# Substitutions in a nanobody against a Rhodothermales peptidyl-prolyl isomerase

The starting design is a 112-residue nanobody (VHH) with no well-defined placement on its target, a peptidyl-prolyl cis-trans isomerase from Rhodothermales. All structures here are computed, so every effect on binding is a prediction rather than a measurement.

Target sequence: MRKSLFLLPLLLLFAACDATDSDVASANSTVTVNYTGTLEDGTVFDQAQGATFNLAQTIPGFRDGVAGMRIGEQRTFVVPPEQGYGAQGVPGTIPPNATLTFEVELVDVL

Starting nanobody: EVQLVESGGGLVQAGGSLRLSCVASGIFSNVYRMAWYRQPPGNERDWVATISGGSINYADSVKGRFTVSRDNAKNTLYLQMNSLEPEDTATYYCWDILLDIWGQGTLVTVSS

Co-folded model of the target and the binder:
């Protein structure tokens, strides 16, 4: 009787600790984004690459627009003035009662 | 959480100069998109200047006298105020445009 010795290969799997719920931004997530903010006439009022902040501290329209995005997702959303800068605007930059458009890429959820 | 702290206010004679600072602190804080506002005693808060990206805009009342700058390495926004007048007397605030957060303010008093 032949005894067969099977040498099992040791498969070194580096299991990435990747919680799939951490790939989705919530309204209180700290996120890294690329974004462009534009006025209705197409004027860019703000933009950044690799900006990191907590969504709970942002204007409501930005927070709500980014909430639910997955890492790598690109989203365009419209922010009405009541969720942005209202009747006051940001003088020199955002007129009173401005509707804003944001184009956002979610780079990371921290 | 991001916090803003203004400093550099004080009493100055008309025609004098002051430099205000606004230091941003907290994880991932920056001073890329900021505004200066001021509130004269007993009055509404008035816009002074905005810096966002590469653009700087000034209120007409301060144009040519006030200069905004920043030091990103120190997370600090500056307001250089020259040729001060009694009408510039106010509490000065910095404001993060996207985060919608304010500093606590620094008082500037310009005496005649």
């Amino acid at each position: 009787m032949r005894k067969s010795l099977f040498l099992l290969p040791l498969l070194l799997l580096f299991a990435a600790c990747d919680a799939t719920d951490s790939d989705v931004a919530s309204a209180n997530s700290t996120v890294t984004v690329n974004y462009t903010g534009t006025l209705e006439d197409g004027t860019v009022f703000d933009q950044a690459q690799g900006a990191t902040f907590n969504l709970a501290q942002t204007i409501p329209g930005f927070r709500d627009g980014v909430a639910g995005m997955r890492i790598g997702e690109q989203r365009t959303f419209v922010v009405p003035p009541e969720q942005g800068y209202g009747a006051q605007g940001v003088p020199g930059t955002i007129p009173p009662n401005a509707t804003l458009t944001f184009e956002v890429e979610l780079v990371d959820v921290l | 959480e991001v916090q803003l702290v203004e400093s550099g206010g004080g009493l100055v004679q008309a025609g004098g100069s002051l430099r205000l600072s606004c230091v941003a602190s907290g994880i991932f804080s920056n001073v890329y998109r900021m505004a200066w506002y001021r509130q004269p005693p007993g009055n509404e808060r008035d816009w002074v200047a905005t810096i966002s990206g590469g653009s700087i805009n000034y209120a007409d009342s301060v144009k040519g006298r006030f200069t905004v700058s920043r030091d990103n390495a120190k997370n600090t926004l500056y307001l250089q105020m020259n040729s001060l007048e009694p009408e510039d007397t106010a509490t000065y605030y910095c404001w993060d445009i996207l985060l919608d957060i304010w500093g606590q303010g620094t008082l500037v008093t310009v005496s005649s």

Numbering runs sequentially along each chain, without an antibody scheme. Each step makes substitutions in the parent, meaning the best nanobody so far.

## Step 1: Ile97Leu

Ile97Leu, in CDR3, ranks better than the start and becomes the parent. The nanobody now has a defined pose, with Leu97 against target Val90 and its backbone hydrogen-bonded to target Tyr85. Leucine is as large and hydrophobic as isoleucine but branches farther from the backbone, which may help the loop settle here.

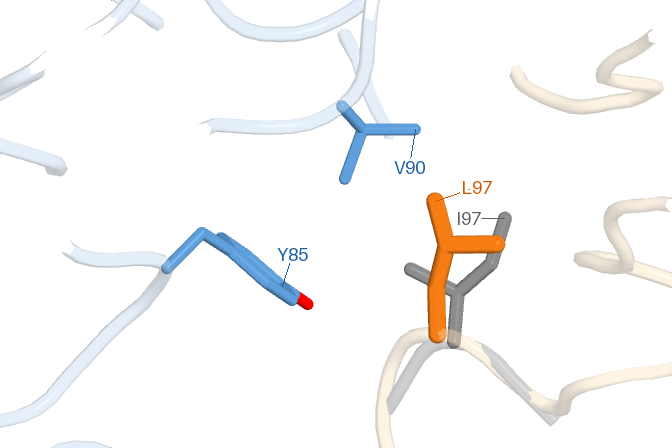
Ile97Leu, with the old side chain in gray, the new one in orange, and target Tyr85 and Val90 in blue. Only one of the repeated predictions is pictured each time, with dashes for its possible hydrogen bonds; the description keeps to bonds found in a majority of the models.

## Step 2: Leu99Tyr

With Leu99Tyr in CDR3, predicted affinity decreases, so the parent stays. Leu99 lies against target Phe53, Gln57 and Thr58. Tyrosine keeps these neighbors and also reaches target Asn54, hydrogen-bonding to its backbone. The added contacts do not explain the decline, though accommodating a bulky ring could carry a cost.

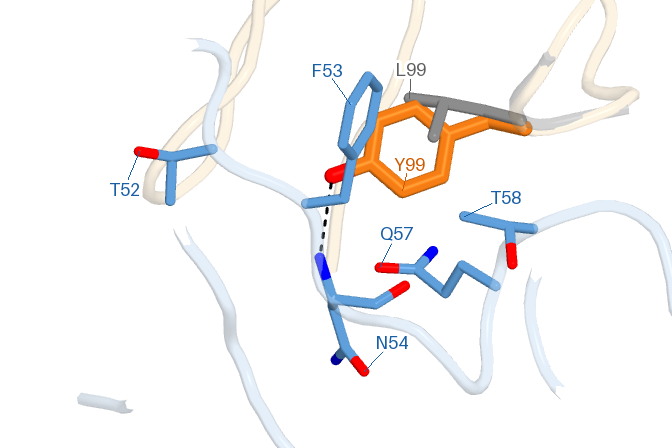
Leu99Tyr beside target Phe53, Asn54, Gln57 and Thr58.

## Step 3: Ser52Lys and Asn57Lys

The CDR2 pair Ser52Lys and Asn57Lys is strongly disfavored by the calculation and is dropped. In the parent, Ser52 hydrogen-bonds to the backbone of target Phe45, while Asn57 rests on target Gly92 and bonds to its backbone. The variant cannot be placed reliably. Long, charged side chains may fit poorly where short polar ones meet the target backbone, but the blame cannot be divided between them.

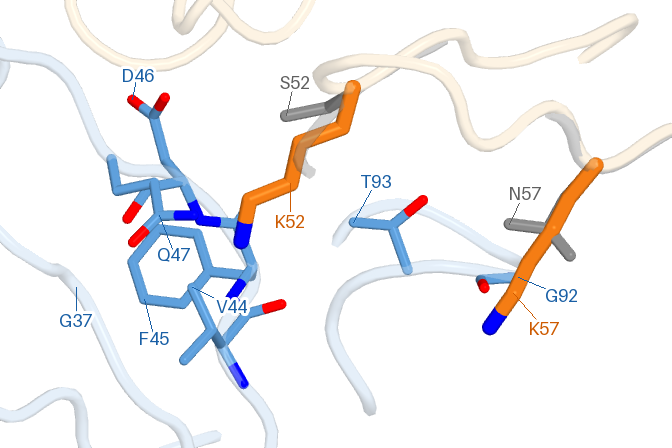
The Ser52Lys and Asn57Lys variant laid onto the parent's pose, near target Phe45, Asp46, Gly92 and Thr93.

## Step 4: Tyr32His

Predicted affinity rises with Tyr32His in CDR1, which joins Leu97 in the parent. Tyrosine has no consistent partner, whereas histidine hydrogen-bonds to target Asp46 and to the backbone of target Gln47. Its smaller ring, with nitrogens able to donate or accept, seems better suited to these polar groups. The gain comes even though binder Leu99 loses contact with target Thr58.

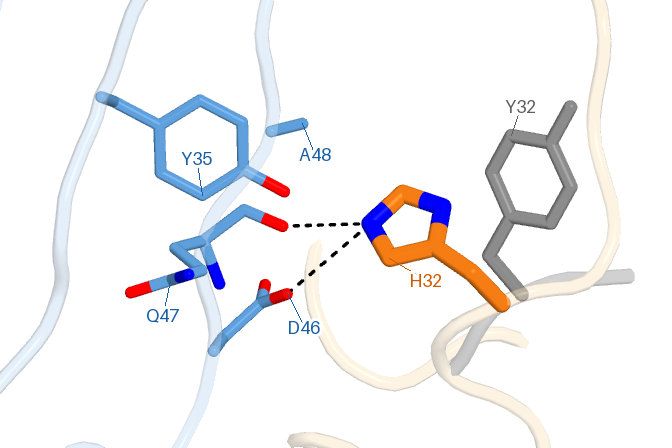
Tyr32His with target Tyr35, Asp46, Gln47 and Ala48.

## Step 5: Leu99Gly

Leu99Gly ranks far worse, leaving the parent unchanged. Leucine packs against target Phe53 and Gln57, while glycine only grazes them and nearby Thr58. In this setting, removing the side chain apparently gives up packing with nothing to replace it.

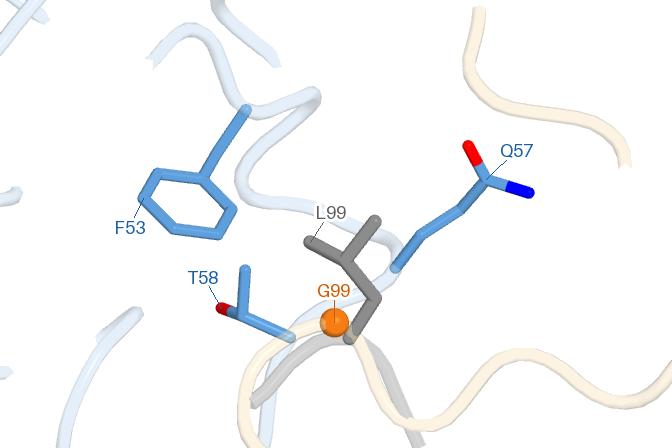
Leu99Gly opposite target Phe53, Gln57 and Thr58.

## Step 6: Val31Leu and Asn57Lys

When Val31Leu in CDR1 is combined with Asn57Lys, predicted affinity falls, and neither is kept. Binder position 31 has no lasting contact with either side chain. Lys57 loses the hydrogen bond and packing that asparagine makes with target Gly92. That loss is a plausible cause, although an indirect effect of Leu31 remains possible.

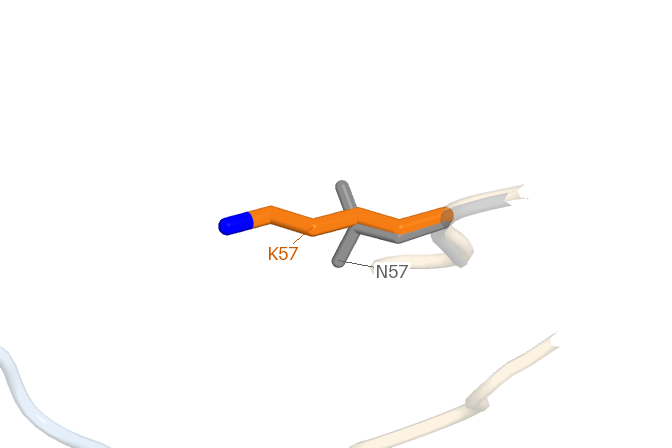
Asn57Lys, with the parent laid onto the new pose and no target residue close enough to draw.

## Step 7: Val31Leu and Ser52Lys

Val31Leu with Ser52Lys ranks far worse, and the parent stands. Leu31 again finds no steady partner. Lys52 lies against target Phe45 but lacks serine's hydrogen bond to that backbone.

Elsewhere, binder Ser29 gains a bond to the backbone of target Thr52 and binder Leu99 regains target Thr58, while binder Asn57 stops packing against target Gly92. These mixed changes do not clearly account for so large a drop.

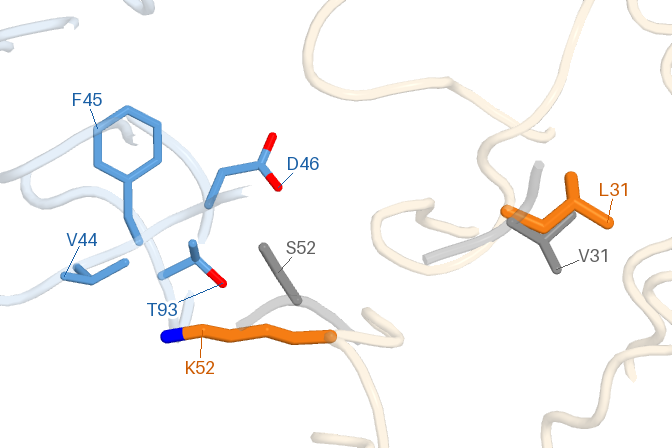
Ser52Lys and Val31Leu, with target Val44, Phe45, Asp46 and Thr93.

## Step 8: Ser52Lys and Leu99Gly

Together, Ser52Lys and Leu99Gly are favored by the calculation, and both enter the parent. Lys52 gives up serine's bond to target Phe45 and has no stable contact of its own. Gly99 trades leucine's packing on target Phe53 and Gln57 for a backbone-to-backbone hydrogen bond with target Thr58.

CDR1 also engages: Ile27 meets target Leu110, and Ser29 lies against target Ala51 and bonds to the backbone of target Thr52. Binder Asn57 loses its packing on target Gly92.

Leu99Gly alone ranks far worse on the same parent, so its effect depends on position 52. One reading is that lysine shifts the pose while glycine lets the CDR3 backbone approach the target. The credit belongs to the combination.

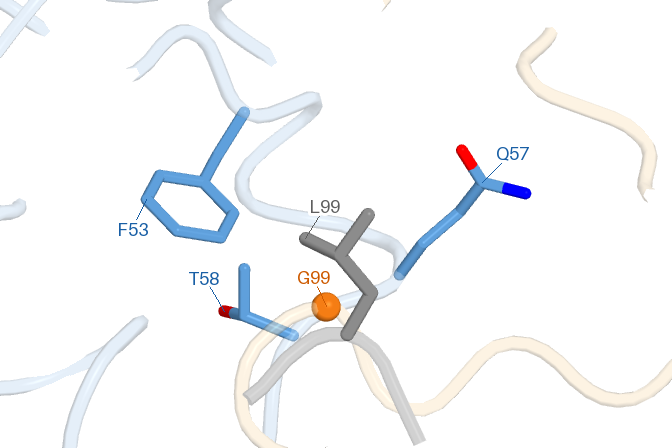
The Leu99Gly substitution, with target Phe53, Gln57 and Thr58.

## Step 9: Val31Leu and Met34Ile

Predicted affinity falls sharply with the CDR1 substitutions Val31Leu and Met34Ile, and both are discarded. In this parent, Val31 sits against target Ala48 and Ala51, while Met34 has no regular contact with the target. The variant lacks a dependable pose. Leucine may be too long for the fit against the alanines, or Ile34 may disturb the loop's support from within the nanobody.

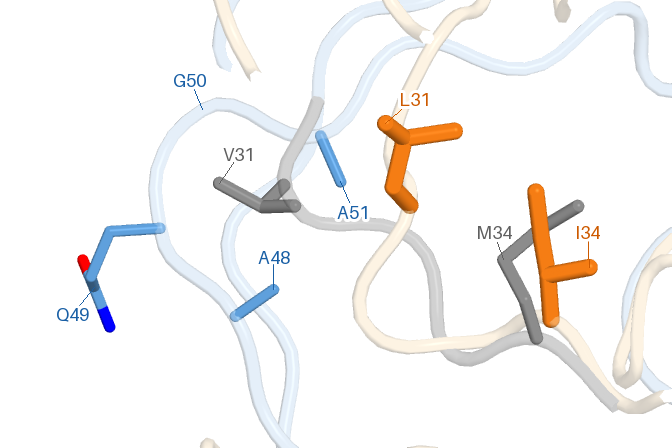
The Val31Leu and Met34Ile variant laid onto the parent's pose, beside target Ala48, Gln49, Gly50 and Ala51.

## Step 10: His32Phe

His32Phe is strongly disfavored, so histidine stays. In the current pose, His32 hydrogen-bonds to the backbone of target Thr52 and packs against target Phe53, different partners from those in step 4. With phenylalanine, the nanobody's placement becomes uncertain. Phenylalanine offers a ring without polar atoms, suggesting that aromatic packing alone is insufficient here.

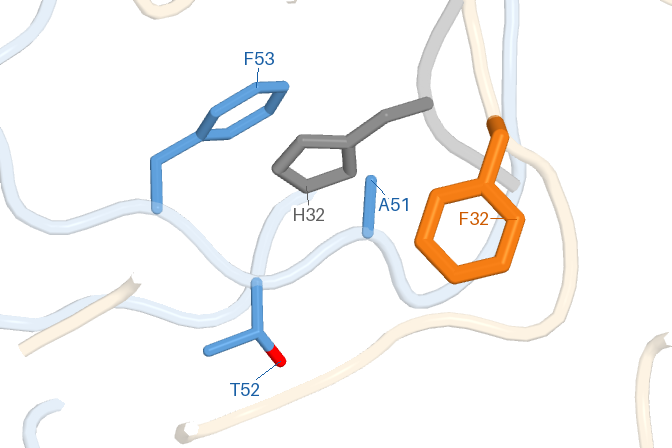
His32Phe next to target Ala51, Thr52 and Phe53.

## Step 11: Ile101Gly

A large decrease in predicted affinity follows Ile101Gly in CDR3, and it is not adopted. Isoleucine rests against target Gln57, a contact glycine cannot maintain. Binder Val2 also loses its backbone bond to that glutamine, and binder Ile27 and Ser29 stop packing against target Leu110 and Ala51.

Binder Leu97 gains contact with target Asp46, and binder Asp100 forms a backbone bond with target Gln57, but these evidently do not compensate. Ile101 may help hold the wider pose.

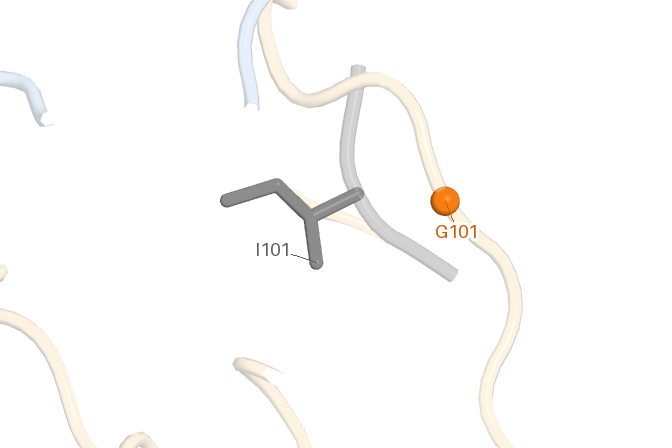
Ile101Gly, with the parent laid onto the new pose and no target residue within drawing range.

## Step 12: Asn30Asp

Asn30Asp in CDR1 ranks worse and is set aside. Neither side chain holds a target contact, but the neighbors change: binder Ile27 leaves target Leu110, and binder Ser29 loses target Ala51 and its bond to target Thr52. Binder Glu1 gains packing on target Gln57. Since the size hardly changes, the new negative charge or the lost amide donor may be altering how the loop sits.

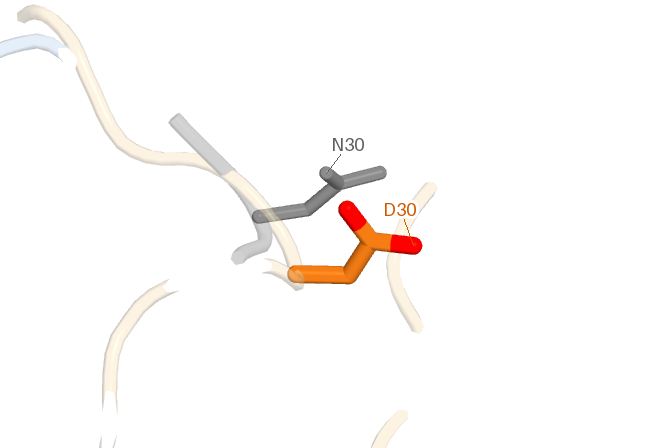
Asn30Asp, with no target residue near enough to show.

## Step 13: Leu98Thr

With Leu98Thr in CDR3, predicted affinity falls steeply, and leucine is retained. Leu98 nestles among target Tyr35, Phe53, Ile59, Phe62 and Phe102, while its backbone bonds to target Tyr85 and the backbone of target Ile59. The threonine variant has no settled pose. A shorter, polar, beta-branched side chain probably cannot fill this largely aromatic pocket, which points to Leu98 as an anchor.

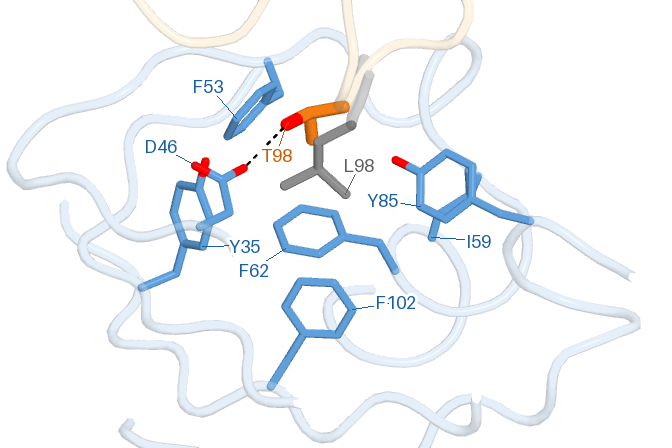
Leu98Thr among target Tyr35, Phe53, Ile59, Phe62, Tyr85 and Phe102.

## Step 14: Val31Leu and Ser55Glu

Val31Leu paired with Ser55Glu in CDR2 ranks far worse and is not carried forward. The parent's Val31 contacts target Ala48 and Ala51, whereas its Ser55 has no steady partner. No reliable placement emerges for the variant. Sharing Leu31 with step 9 makes crowding at the alanines a reasonable suspicion, but the added charge could also contribute.

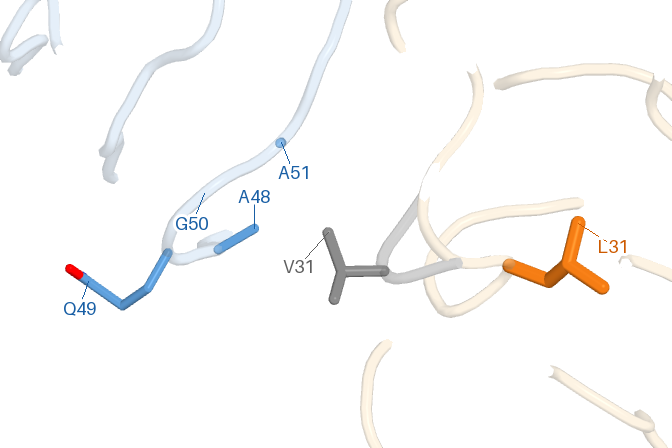
Val31Leu, with the variant laid onto the parent's pose near target Ala48, Gln49, Gly50 and Ala51.

## Step 15: Leu97Phe

The calculation strongly disfavors Leu97Phe, so Leu97 remains. Phenylalanine preserves the backbone bond to target Tyr85 and the contact with target Val90, and adds packing on that tyrosine. Binder Lys52 now reaches target Thr93 and bonds to the backbone of target Phe45, and binder Glu1 meets target Gln57.

However, binder Ile27 loses target Leu110, and binder Ser29 loses target Ala51 and its bond to target Thr52. The larger ring may improve local packing at the price of displacing CDR1.

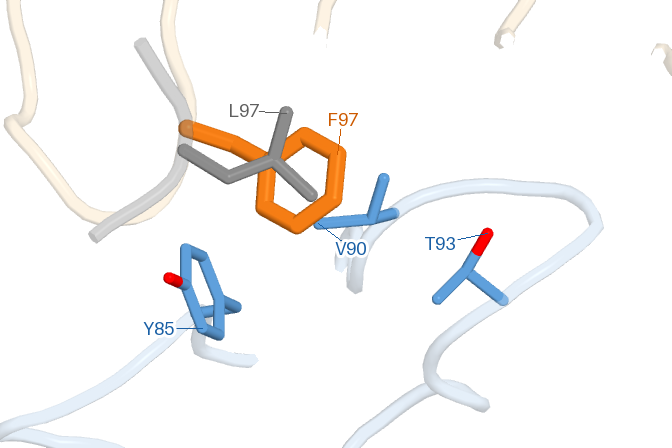
Leu97Phe beside target Tyr85, Val90 and Thr93.

## Step 16: Gly99Glu

Gly99Glu greatly decreases predicted affinity, and the parent keeps glycine. Glutamate packs against target Phe53 and Gln57, much as leucine does in the earlier parents, but the backbone bond to target Thr58 disappears.

Binder Ile27 moves from target Leu110 to Phe53, and binder Ser29 loses target Ala51 and its bond to target Thr52. The nanobody's framework Tyr37 gains packing and a hydrogen bond at target Pro91. A side chain at position 99 seems to push the binder into a less favorable arrangement.

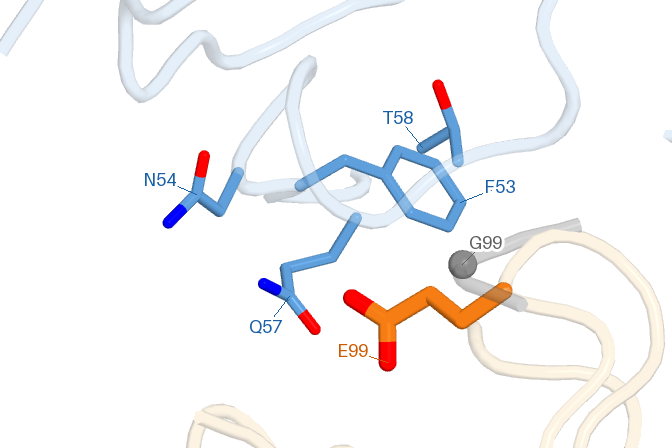
Gly99Glu with target Phe53, Asn54, Gln57 and Thr58.

## Step 17: Ile101His

Ile101His ranks far worse and is dropped. Histidine only brushes target Gln57, where isoleucine packs. Hydrogen bonds are lost from binder Asn57 to target Gly92 and from binder Leu98 to target Tyr85, although binder Ile27 gains target Thr30 and binder Asp100 gains a backbone bond with target Gln57. Taken with the glycine result, this suggests a preference for aliphatic bulk at position 101.

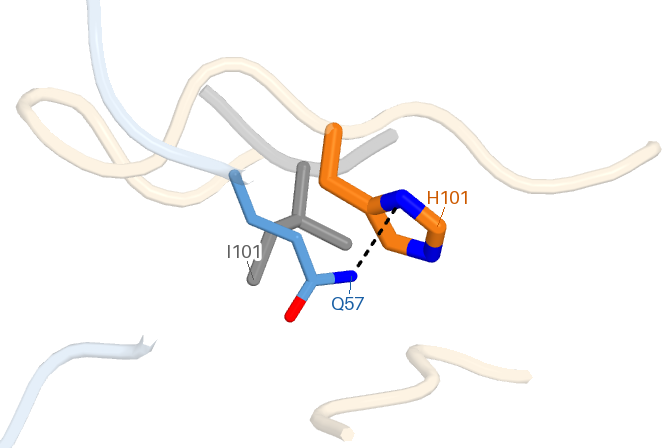
Ile101His next to target Gln57.

## Step 18: His32Tyr

Predicted affinity falls markedly with His32Tyr, a return to the starting residue, and the parent is unchanged. Tyrosine keeps neither histidine's bond to target Thr52 nor its packing on target Phe53. Binder Ile27 also leaves target Leu110, and binder Ser29 and Leu98 lose their bonds to target Thr52 and Tyr85, respectively. Both larger rings fare poorly here, so histidine's compact shape and polar nitrogens probably matter.

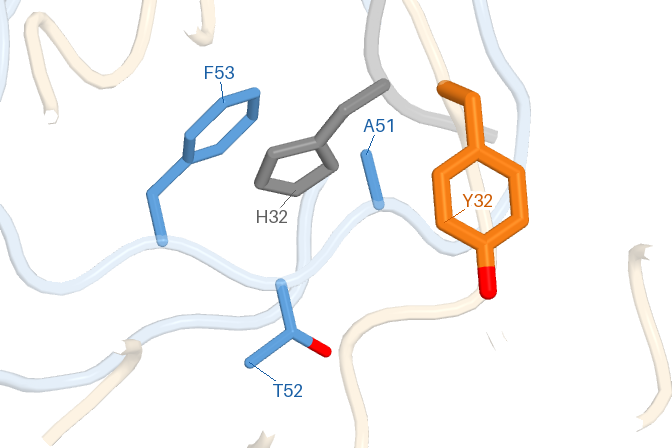
His32Tyr alongside target Ala51, Thr52 and Phe53.

## The resulting design

The best design is the one from step 8, carrying Tyr32His, Ser52Lys, Ile97Leu and Leu99Gly. It ranks far better than the start, and its interface is predicted with confidence.

Final nanobody: EVQLVESGGGLVQAGGSLRLSCVASGIFSNVHRMAWYRQPPGNERDWVATIKGGSINYADSVKGRFTVSRDNAKNTLYLQMNSLEPEDTATYYCWDLLGDIWGQGTLVTVSS

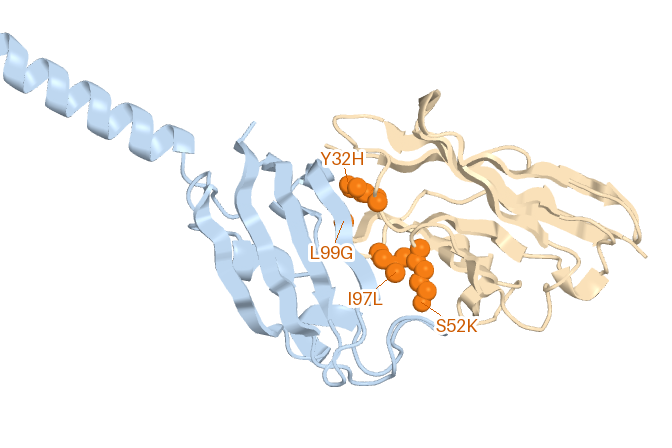
The whole final complex, with the target in pale blue, the binder in pale orange and side chains that differ from the start as orange spheres.

## What this target wants from a binder

The predictions favor an interface centered on CDR3, with Leu98 filling the target's aromatic pocket. Binder Leu97 and Trp95 engage target Tyr85 and Val90, binder Asp100 lies against target Thr58 and Ile59, and binder Ile101 supplies aliphatic packing on target Gln57. Glycine at position 99 permits a backbone bond to target Thr58, but is favored only alongside Lys52 among the variants tried.

In CDR1, the models favor compact side chains along the target strand from Ala48 to Phe53: a small polar Ser29, a short hydrophobic Val31 and a hydrogen-bonding His32. Binder Ile27 extends this patch to target Leu110. Binder Asn57 bonds to the backbone of target Gly92. A salt bridge from binder Arg33 to target Asp46 and packing of binder Trp47 on target Pro91 also appear, though no substitution tests them.

The calculations argue against a small polar residue at binder position 98, larger rings at 32 or 97, glycine or histidine at 101, and acidic residues at 30 or 99. Leu31 and Lys57 appear only in disfavored pairs, so their individual effects remain uncertain. Extra local contacts can accompany lower predicted affinity, so check whether each substitution leaves both CDR1 and CDR3 seated on the target.